Mutating an antibody against a BolA family regulator

A helix tyrosine stands out in this site on a BolA family transcriptional regulator from Alphaproteobacteria, next to strands that mix hydrophobic and polar side chains. The binder is an antibody Fv. Structures and outcomes are computed, not measured: each binding change reflects a prediction of that variant's interface.

Target sequence: MNESTIYKKLNNFFEPEHLQVINDSEKHRGHAGSPNTGNSHFSIVIKSKRLCSINKVASQRLIYNVLKDEMKNSIHALSIKILT

Starting antibody: VH: EVQLVQSGAEVKKPGESLKISCKGSGYNATEGSIGWVRQMPGKGLEWMGIIIPILGVSRYSPSFQGQVTISADKSITTAYLQWSSLKASDTAMYYCARLKQIIRKLLIYWGQGTLVTVSS VL: DIVMTQTPLSSPVTLGQPASISCRSSQSPDDDDAYLFLSWLQQRPGQPPRLLIYKASTRASGVPDRFSGSGAGTDFTLKISRVEAEDVGVYYCMQTFLYQATFGGGTKVEIK

The two are predicted to dock like this:
């Protein structure tokens, strides 16, 4: 559910050269403040022209804004690697 | 040019461990993901799982979860498929493959295969 | 789990004549167009597999136009309009979703 939703939204907005979305909630199960829903922790690797021209803070903010509904409702943590 | 070069053929006995490798070149390794496919003699293709080396995360087909380990080296250019205790039923050809899915395009590049023979 | 069923198991074909291979998925792929694919692979004797078709009908780079794919939902078809000697091998349908794949059982194409 959340992997494909996240992938679709990032794909549509950024039209990236490279995009990987991985659910790593099992890796983080049991951490303090972590929900145990199986959909709470995600890692993103992304390469996009829209991200290459802005700084890392602005890039992370843009990604969070694209995923704002998911951040409110289900995602506890995102790990973001932006490739250049 | 994208190339995946696998380690050579292996002849092993049941109960022995084994680690085979797949070294990629010709692409940005930070954008690589490497899958493993088994083909038993005279049989079709079976997807085993995949690794995303830059993240250090592996995903397995349910049939192979707990049966093998998929890993990568620290330089992220080589992926591994590993058994802690081989069985005769592990006799097969093993292919690695680089999968890259971009908007409206799928790229797949294959290694040459590694034949693993497990017999008494 | 998704099961991919291919028919026929073997397709002996006269050189220059068409071949048709069917694939049925036990579950429909997602309706999204960006990342969930029904694909076709070719495996020539003694060689690794090769991508022929992805997204059901899109030919991969370097694949001749005698290969065509069609279908939607759960039923898909690969056609070879005029079989050549180099087309001998086993053909697999493959359904991918992000980091998972499922293969059909394969169809052997051979010259009779």
């Amino acid at each position: 559910m959340n992997e494909s939703t996240i992938y679709k939204k990032l794909n549509n907005f950024f039209e990236p050269e490279h995009l990987q979305v991985i659910n790593d909630s099992e890796k983080h199960r049991g951490h303090a403040g972590s929900p145990n829903t199986g959909n709470s922790h995600f890692s993103i690797v992304i390469k996009s022209k829209r991200l290459c021209s802005i700084n890392k803070v602005a890039s992370q903010r843009l990604i969070y804004n694209v995923l704002k509904d998911e951040m409110k409702n289900s995602i506890h943590a995102l790990s973001i690697k932006i490739l250049t | 040019e994208v190339q995946l070069v696998q380690s050579g053929a292996e002849v092993k006995k049941p109960g022995e461990s084994l680690k085979i490798s797949c070294k990629g070149s010709g692409y940005n390794a930070t954008e690589g993901s490497i899958g493993w496919v088994r083909q038993m003699p005279g049989k079709g293709l079976e997807w085993m799982g995949i690794i995303i080396p830059i993240l250090g995360v592996s995903r397995y087909s349910p049939s192979f979860q707990g049966q093998v380990t998929i890993s990568a080296d620290k330089s992220i250019t080589t992926a591994y498929l590993q058994w802690s205790s081989l069985k005769a039923s592990d006799t097969a050809m093993y292919y690695c493959a680089r999968l890259k899915q971009i908007i409206r395009k799928l790229l797949i590049y294959w290694g040459q295969g590694t034949l693993v023979t497990v017999s008494s | 789990d998704i099961v991919m069923t291919q028919t026929p198991l073997s397709s002996p074909v006269t050189l220059g004549q068409p071949a048709s291979i069917s694939c049925r998925s036990s579950q429909s792929p997602d309706d999204d167009d960006a990342y969930l694919f029904l694909s076709w692979l070719q495996q020539r004797p003694g060689q690794p597999p090769r991508l022929l078709i992805y997204k059901a009908s899109t030919r991969a780079s370097g694949v001749p136009d005698r290969f065509s794919g069609s279908g939607a939902g759960t039923d898909f078809t690969l056609k070879i309009s005029r079989v050549e000697a180099e087309d001998v091998g086993v053909y697999y349908c493959m359904q991918t979703f992000l980091y998972q794949a499922t293969f059909g059982g394969g169809t052997k194409v051979e010259i009779k």

Numbering is sequential along each chain. Antibody residues are marked heavy or light, and all others belong to the target. Each trial mutates the incumbent, the best design so far.

Problem 1. Heavy Ile52, in CDR-H2, lies against Gln20 and Ile22. Is it true that heavy p.Ile52Arg would leave binding unaffected?

Solution. No, predicted binding drops, and the starting design stays. The complex cannot be modelled reliably, but a long, charged side chain probably suits this close strand contact poorly.

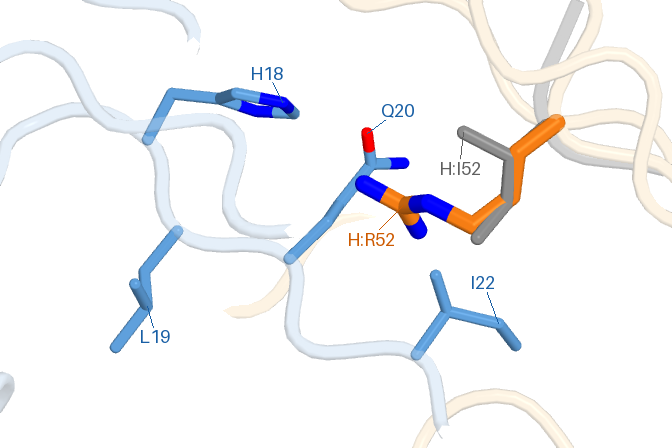
Heavy p.Ile52Arg is laid onto the earlier pose near His18, Leu19, Gln20 and Ile22, with the old side chain gray, the new one orange and target residues blue. Dashes in these pictures mark polar contacts in a single prediction; only those that persist from model to model count as bonds in the text.

Problem 2. Heavy Asn28, in CDR-H1, has no consistent target partner, while heavy Ile54, in CDR-H2, meets Val45 and Lys81. How would you rate heavy p.Asn28Ser with heavy p.Ile54Val?

Solution. Harmful, the prediction suggests, so neither is kept. No dependable structure emerges, and this trial cannot separate the two shortened side chains.

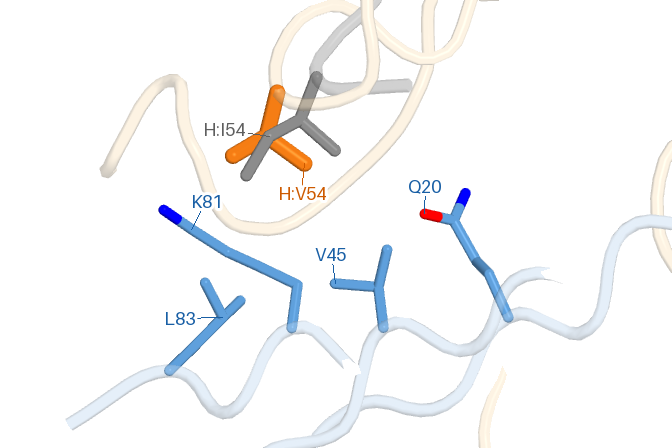
Heavy p.Ile54Val is shown with Gln20, Val45, Lys81 and Leu83.

Problem 3. In CDR-H3, heavy Lys100 grazes Glu17 and His18, and heavy Leu107 makes no lasting target contact. Should heavy p.Lys100Asn with heavy p.Leu107Thr go into affinity maturation?

Solution. Yes; the pair is predicted to boost binding and joins the incumbent. Heavy Asn100 hydrogen-bonds to His18 and the Glu17 backbone, while heavy Thr107 still lacks a partner. Heavy Ile103 gains a backbone hydrogen bond to Asn11, and light Asp33 a salt bridge to Lys8. A short amide plausibly fits the strand better than lysine, though neither mutation is tested alone.

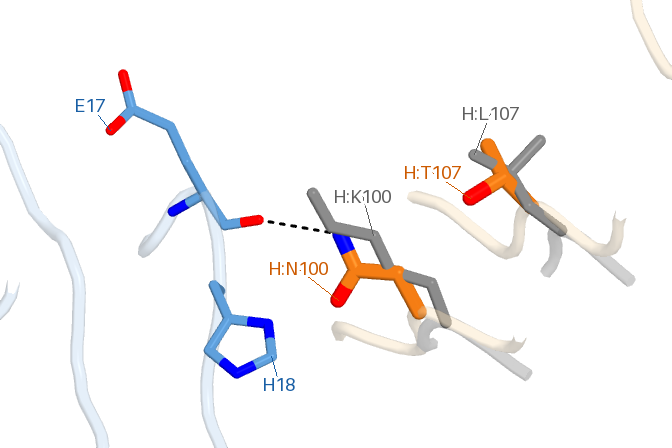
Heavy p.Lys100Asn and p.Leu107Thr are shown with Glu17 and His18.

Problem 4. Heavy Ile54 still rests on Val45 and Lys81. Is heavy p.Ile54Val alone affinity-enhancing, affinity-reducing or affinity-neutral?

Solution. Affinity-neutral in the prediction, so the incumbent stands. Valine keeps both contacts, although neighbouring heavy Leu55 loses some packing. Suspicion in trial 2 therefore shifts toward heavy p.Asn28Ser, with the caution that the background has changed.

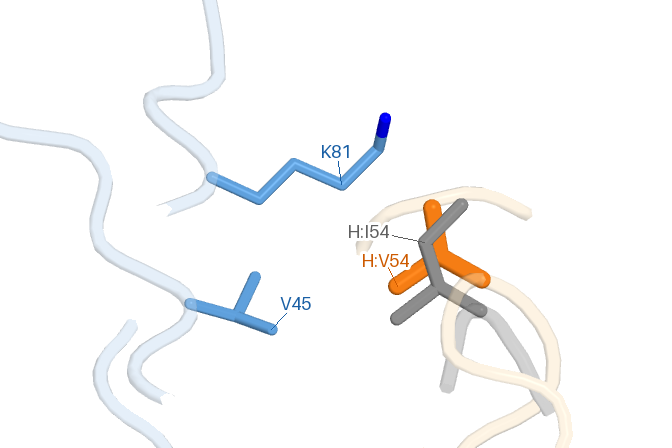
Heavy p.Ile54Val is shown with Val45 and Lys81.

Problem 5. Heavy Ile103, in CDR-H3, presses against Asn11 and hydrogen-bonds to it through its own backbone. Would heavy p.Ile103Thr leave binding unaffected?

Solution. No, predicted binding falls sharply, and the mutation is dropped. The bound arrangement becomes uncertain. Threonine offers the same backbone groups, so isoleucine's larger nonpolar surface is probably what matters, for packing or for loop shape.

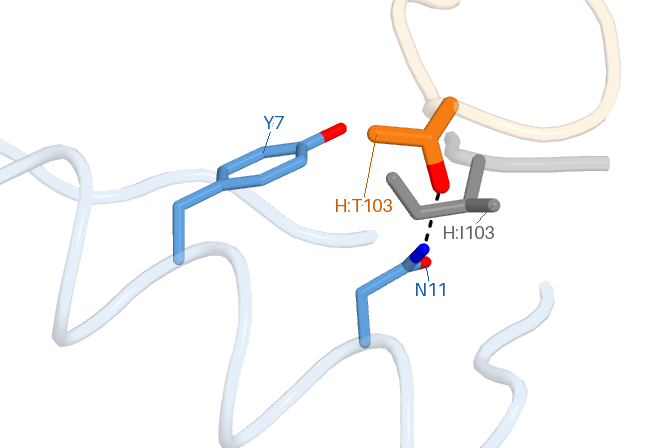
Heavy p.Ile103Thr is shown with Tyr7 and Asn11.

Problem 6. Heavy Glu31, in CDR-H1, has a salt bridge to Lys47 and a backbone hydrogen bond to His18. Heavy Arg59, in CDR-H2, bonds to the Asn23 backbone and pairs with Asp24. How would you rate heavy p.Glu31Gln with heavy p.Arg59Leu?

Solution. Very harmful to predicted binding, and both are discarded. No trustworthy pose remains. Removing two complementary charges is a likely cause, but their shares are unknown.

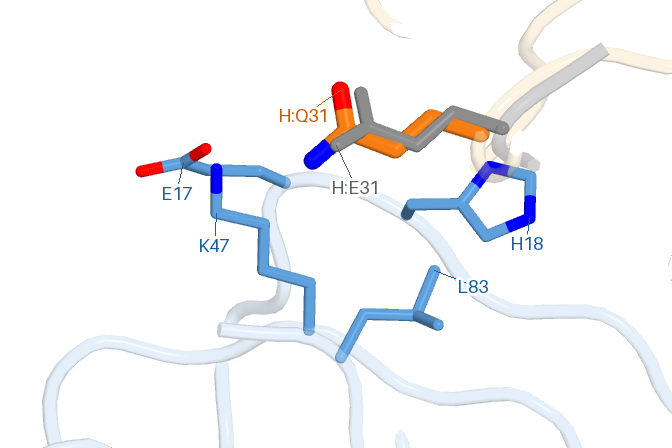
Heavy p.Glu31Gln is shown with Glu17, His18, Lys47 and Leu83.

Problem 7. Light Phe37, in CDR-L1, only brushes Tyr7. Should light p.Phe37Asp go into affinity maturation?

Solution. No; it is expected to undermine binding. The aspartate finds no stable partner, and heavy Asn100 loses both hydrogen bonds, although light Tyr99 gains contacts with Val21. The ring may support the neighbouring loops in a way that a small charged group cannot.

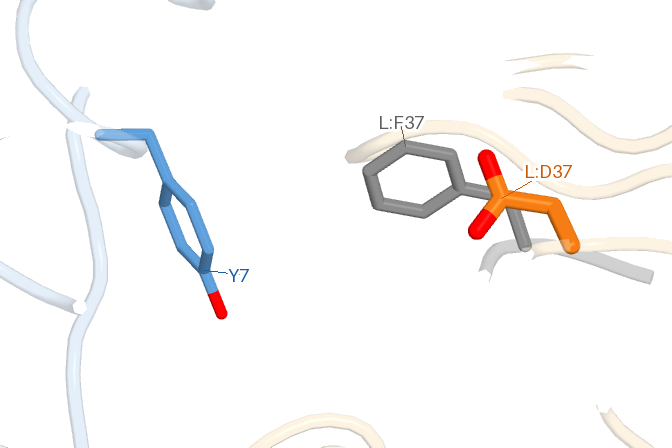
Light p.Phe37Asp is shown with Tyr7.

Problem 8. Heavy Asn100 hydrogen-bonds to His18 and the Glu17 backbone. How would you categorise the effect of heavy p.Asn100Gln on affinity?

Solution. Affinity-reducing, as computed, so asparagine stays. Glutamine loses both bonds and merely skims Glu17, and a new salt bridge from heavy Arg104 to Glu15 does not compensate. One extra methylene apparently misplaces the amide, consistent with the poor contact made by the longer lysine.

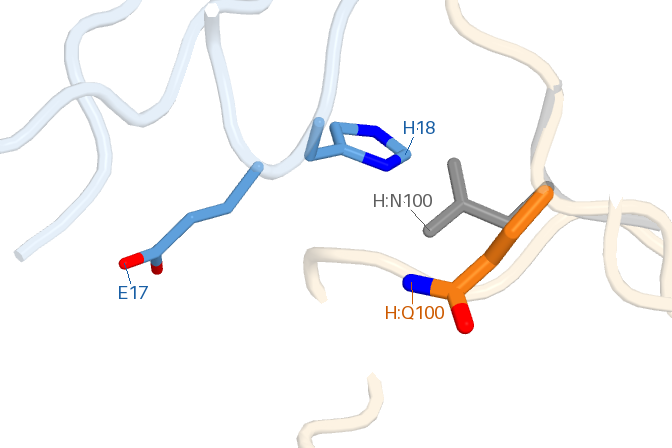
Heavy p.Asn100Gln is shown with Glu17 and His18.

Problem 9. Heavy Ile102, in CDR-H3, covers Pro16, Glu17 and His18, and light Leu98, in CDR-L3, meets Glu3 and Tyr7. Is it true that heavy p.Ile102Phe with light p.Leu98Val would leave binding unaffected?

Solution. No, modelled binding weakens, and the incumbent holds. Phenylalanine touches the same three residues, while valine keeps Tyr7 and trades Glu3 for Gln20 and Val21. Heavy Thr30 and heavy Leu55 lose strand contacts. The bulkier ring may shift the antibody, but either mutation could be responsible.

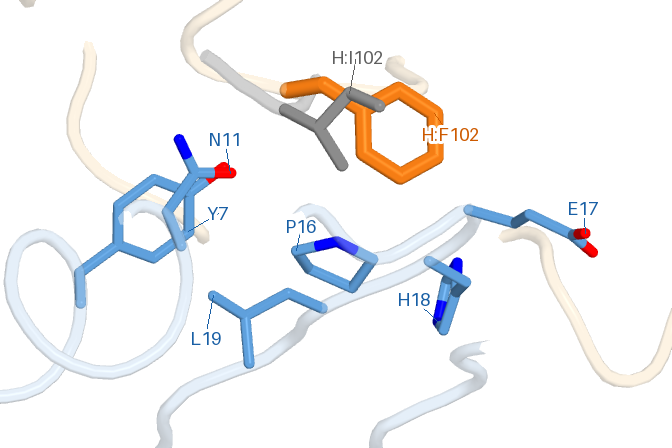
Heavy p.Ile102Phe is shown with target residues including Pro16, Glu17 and His18.

Problem 10. Light Asp30, in CDR-L1, forms a salt bridge with Lys8. How would you rate light p.Asp30Tyr?

Solution. Most likely neutral for predicted binding, and it is not adopted. Tyrosine settles against Ser4, while light Asp33 adds packing with Lys8. Other aspartates in this acidic loop probably cover for the missing charge.

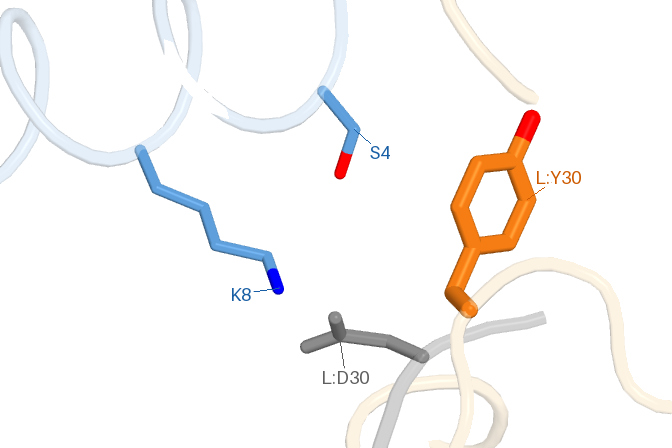
Light p.Asp30Tyr is shown with Ser4 and Lys8.

Problem 11. Heavy Arg59 engages Asp24 and the Asn23 backbone, and light Leu98 rests on Glu3 and Tyr7. Should heavy p.Arg59Met with light p.Leu98Tyr go into affinity maturation?

Solution. No; the pair is predicted to undermine binding severely. The antibody cannot be placed with confidence. Both trials that remove heavy Arg59 fare badly, suggesting that its polar contacts matter, but neither isolates it, and the new tyrosine might also crowd the helix.

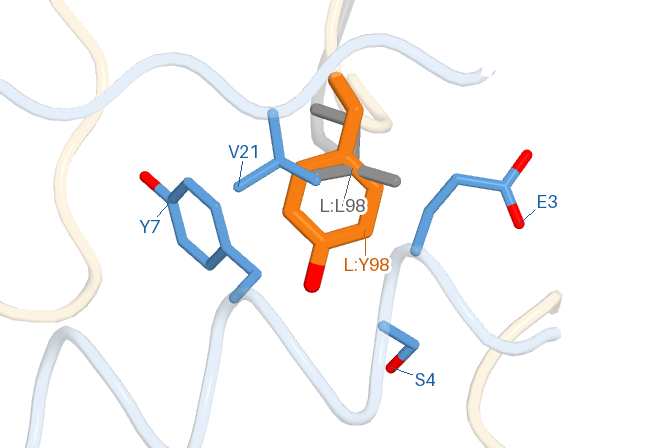
Light p.Leu98Tyr is shown with Glu3, Ser4, Tyr7 and Val21.

Problem 12. Heavy Val57, in CDR-H2, just reaches Ile22 and Asp24. Is heavy p.Val57Lys affinity-enhancing, affinity-reducing or affinity-neutral?

Solution. Affinity-neutral, as modelled, so valine remains. Lysine makes a salt bridge to Asp24 and a hydrogen bond to Ser43, but heavy Leu55 loses packing with Ser43, as does heavy Glu31 with His18. Those losses, and the cost of ordering a flexible side chain, may cancel the gain.

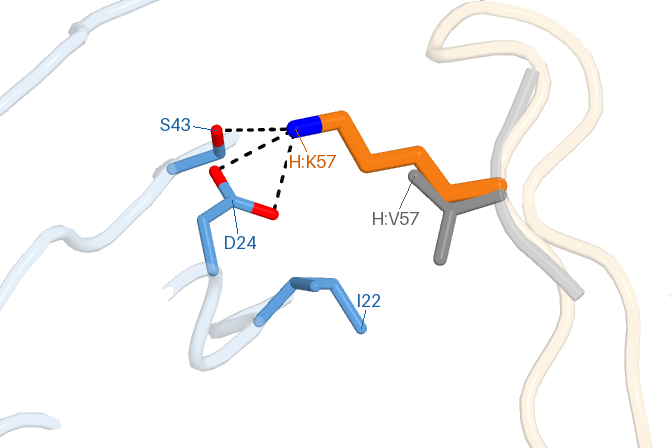
Heavy p.Val57Lys is shown with Ile22, Asp24 and Ser43.

Problem 13. Light Leu98 lies against Glu3 and Tyr7. Would light p.Leu98Ser leave binding unaffected?

Solution. Yes, predicted binding is essentially unchanged, and the incumbent stays. Serine hydrogen-bonds to Glu3 and CDR-L1 gains bonds to Ser4, while some heavy-chain packing on the strands disappears. Polar contacts can apparently stand in for leucine's packing here.

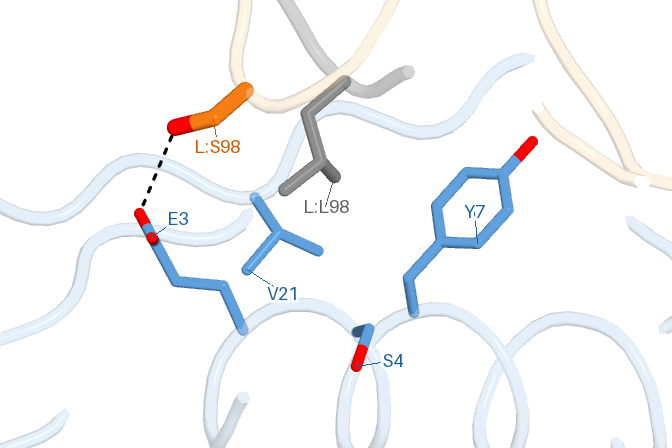
Light p.Leu98Ser is shown with Glu3, Ser4, Tyr7 and Val21.

Problem 14. Heavy Thr30, in CDR-H1, leans on Leu83. How would you rate heavy p.Thr30Glu?

Solution. Beneficial, according to the prediction, and it enters the incumbent. Glutamate still contacts Leu83. Elsewhere, light Tyr99 gains a hydrogen bond to Gln20, and heavy Val57 replaces heavy Ile52 against Ile22. A negative charge may suit strands bearing Lys47 and Lys81, but no new salt bridge appears, so the contacts do not clearly explain the gain.

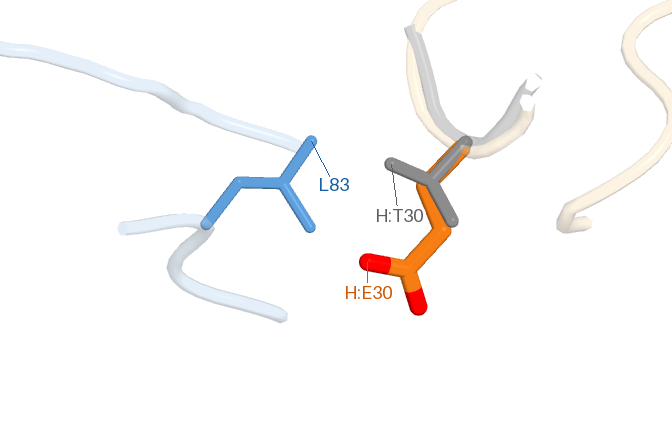
Heavy p.Thr30Glu is shown with Leu83.

Problem 15. Heavy Ile102 now sits against Pro16 and His18. Should heavy p.Ile102Thr go into affinity maturation?

Solution. Yes; it is expected to strengthen binding and is carried forward. Threonine makes only glancing contact with Tyr7, Asn11, Pro16, Glu17 and His18, so no new bond accounts for the result. A smaller, polar side chain may sit more easily in these largely polar surroundings, which would also fit the phenylalanine variant's setback.

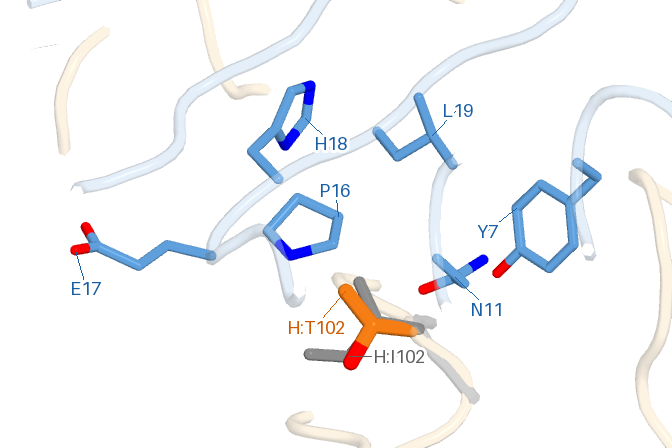
Heavy p.Ile102Thr is shown with Tyr7, Asn11 and Pro16 through Leu19.

Problem 16. Heavy Asn28 now grazes Lys47, and heavy Ile103 retains its packing and backbone hydrogen bond with Asn11. How would you categorise heavy p.Asn28Trp with heavy p.Ile103Gln?

Solution. Strongly affinity-reducing in the prediction, so neither is kept. Tryptophan finds no regular partner, and heavy Glu30 loses Leu83. Glutamine preserves both Asn11 contacts and adds a hydrogen bond to Asn12, so the contacts hardly explain so large a fall. Both positions figure in earlier setbacks, and either could be the cause.

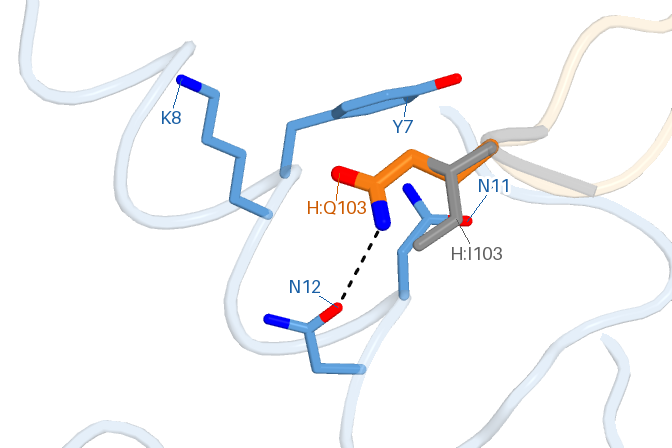
Heavy p.Ile103Gln is shown with Tyr7, Lys8, Asn11 and Asn12.

The best design overall comes from trial 15 and carries heavy p.Thr30Glu, p.Lys100Asn, p.Ile102Thr and p.Leu107Thr, with the light chain unchanged. Its interface is confidently modelled, and its predicted binding is far better than at the start.

Final antibody: VH: EVQLVQSGAEVKKPGESLKISCKGSGYNAEEGSIGWVRQMPGKGLEWMGIIIPILGVSRYSPSFQGQVTISADKSITTAYLQWSSLKASDTAMYYCARLNQTIRKLTIYWGQGTLVTVSS VL: DIVMTQTPLSSPVTLGQPASISCRSSQSPDDDDAYLFLSWLQQRPGQPPRLLIYKASTRASGVPDRFSGSGAGTDFTLKISRVEAEDVGVYYCMQTFLYQATFGGGTKVEIK

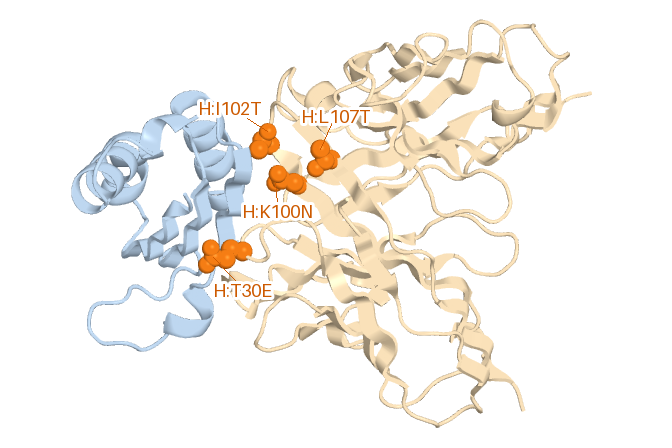
The whole final complex shows the target in pale blue and the antibody in pale orange, with side chains that differ from the start as orange spheres.

Along the target's strands, the predictions favor a short amide at heavy 100 for Glu17 and His18, a small polar residue at heavy 102, and glutamate at heavy 30 beside Leu83. The favored design keeps hydrophobic side chains at heavy 52, 54 and 55, flanked by heavy Glu31 for Lys47 and heavy Arg59 for the Asn23 backbone, although those two charges are tested only in paired mutations. On the helix, it places heavy Ile103 against Asn11, light Phe97 against Tyr7, and an acidic CDR-L1 around Lys8.

Heavy 54 and 57 and light 30 and 98 each tolerate a substitution without predicted gain. The predictions disfavor arginine at heavy 52, a longer amide at heavy 100, polar replacements for heavy Ile103 and aspartate in place of light Phe37, and they suggest caution at heavy Asn28. A side chain with little target contact may still matter, and an added hydrogen bond or salt bridge need not improve predicted binding.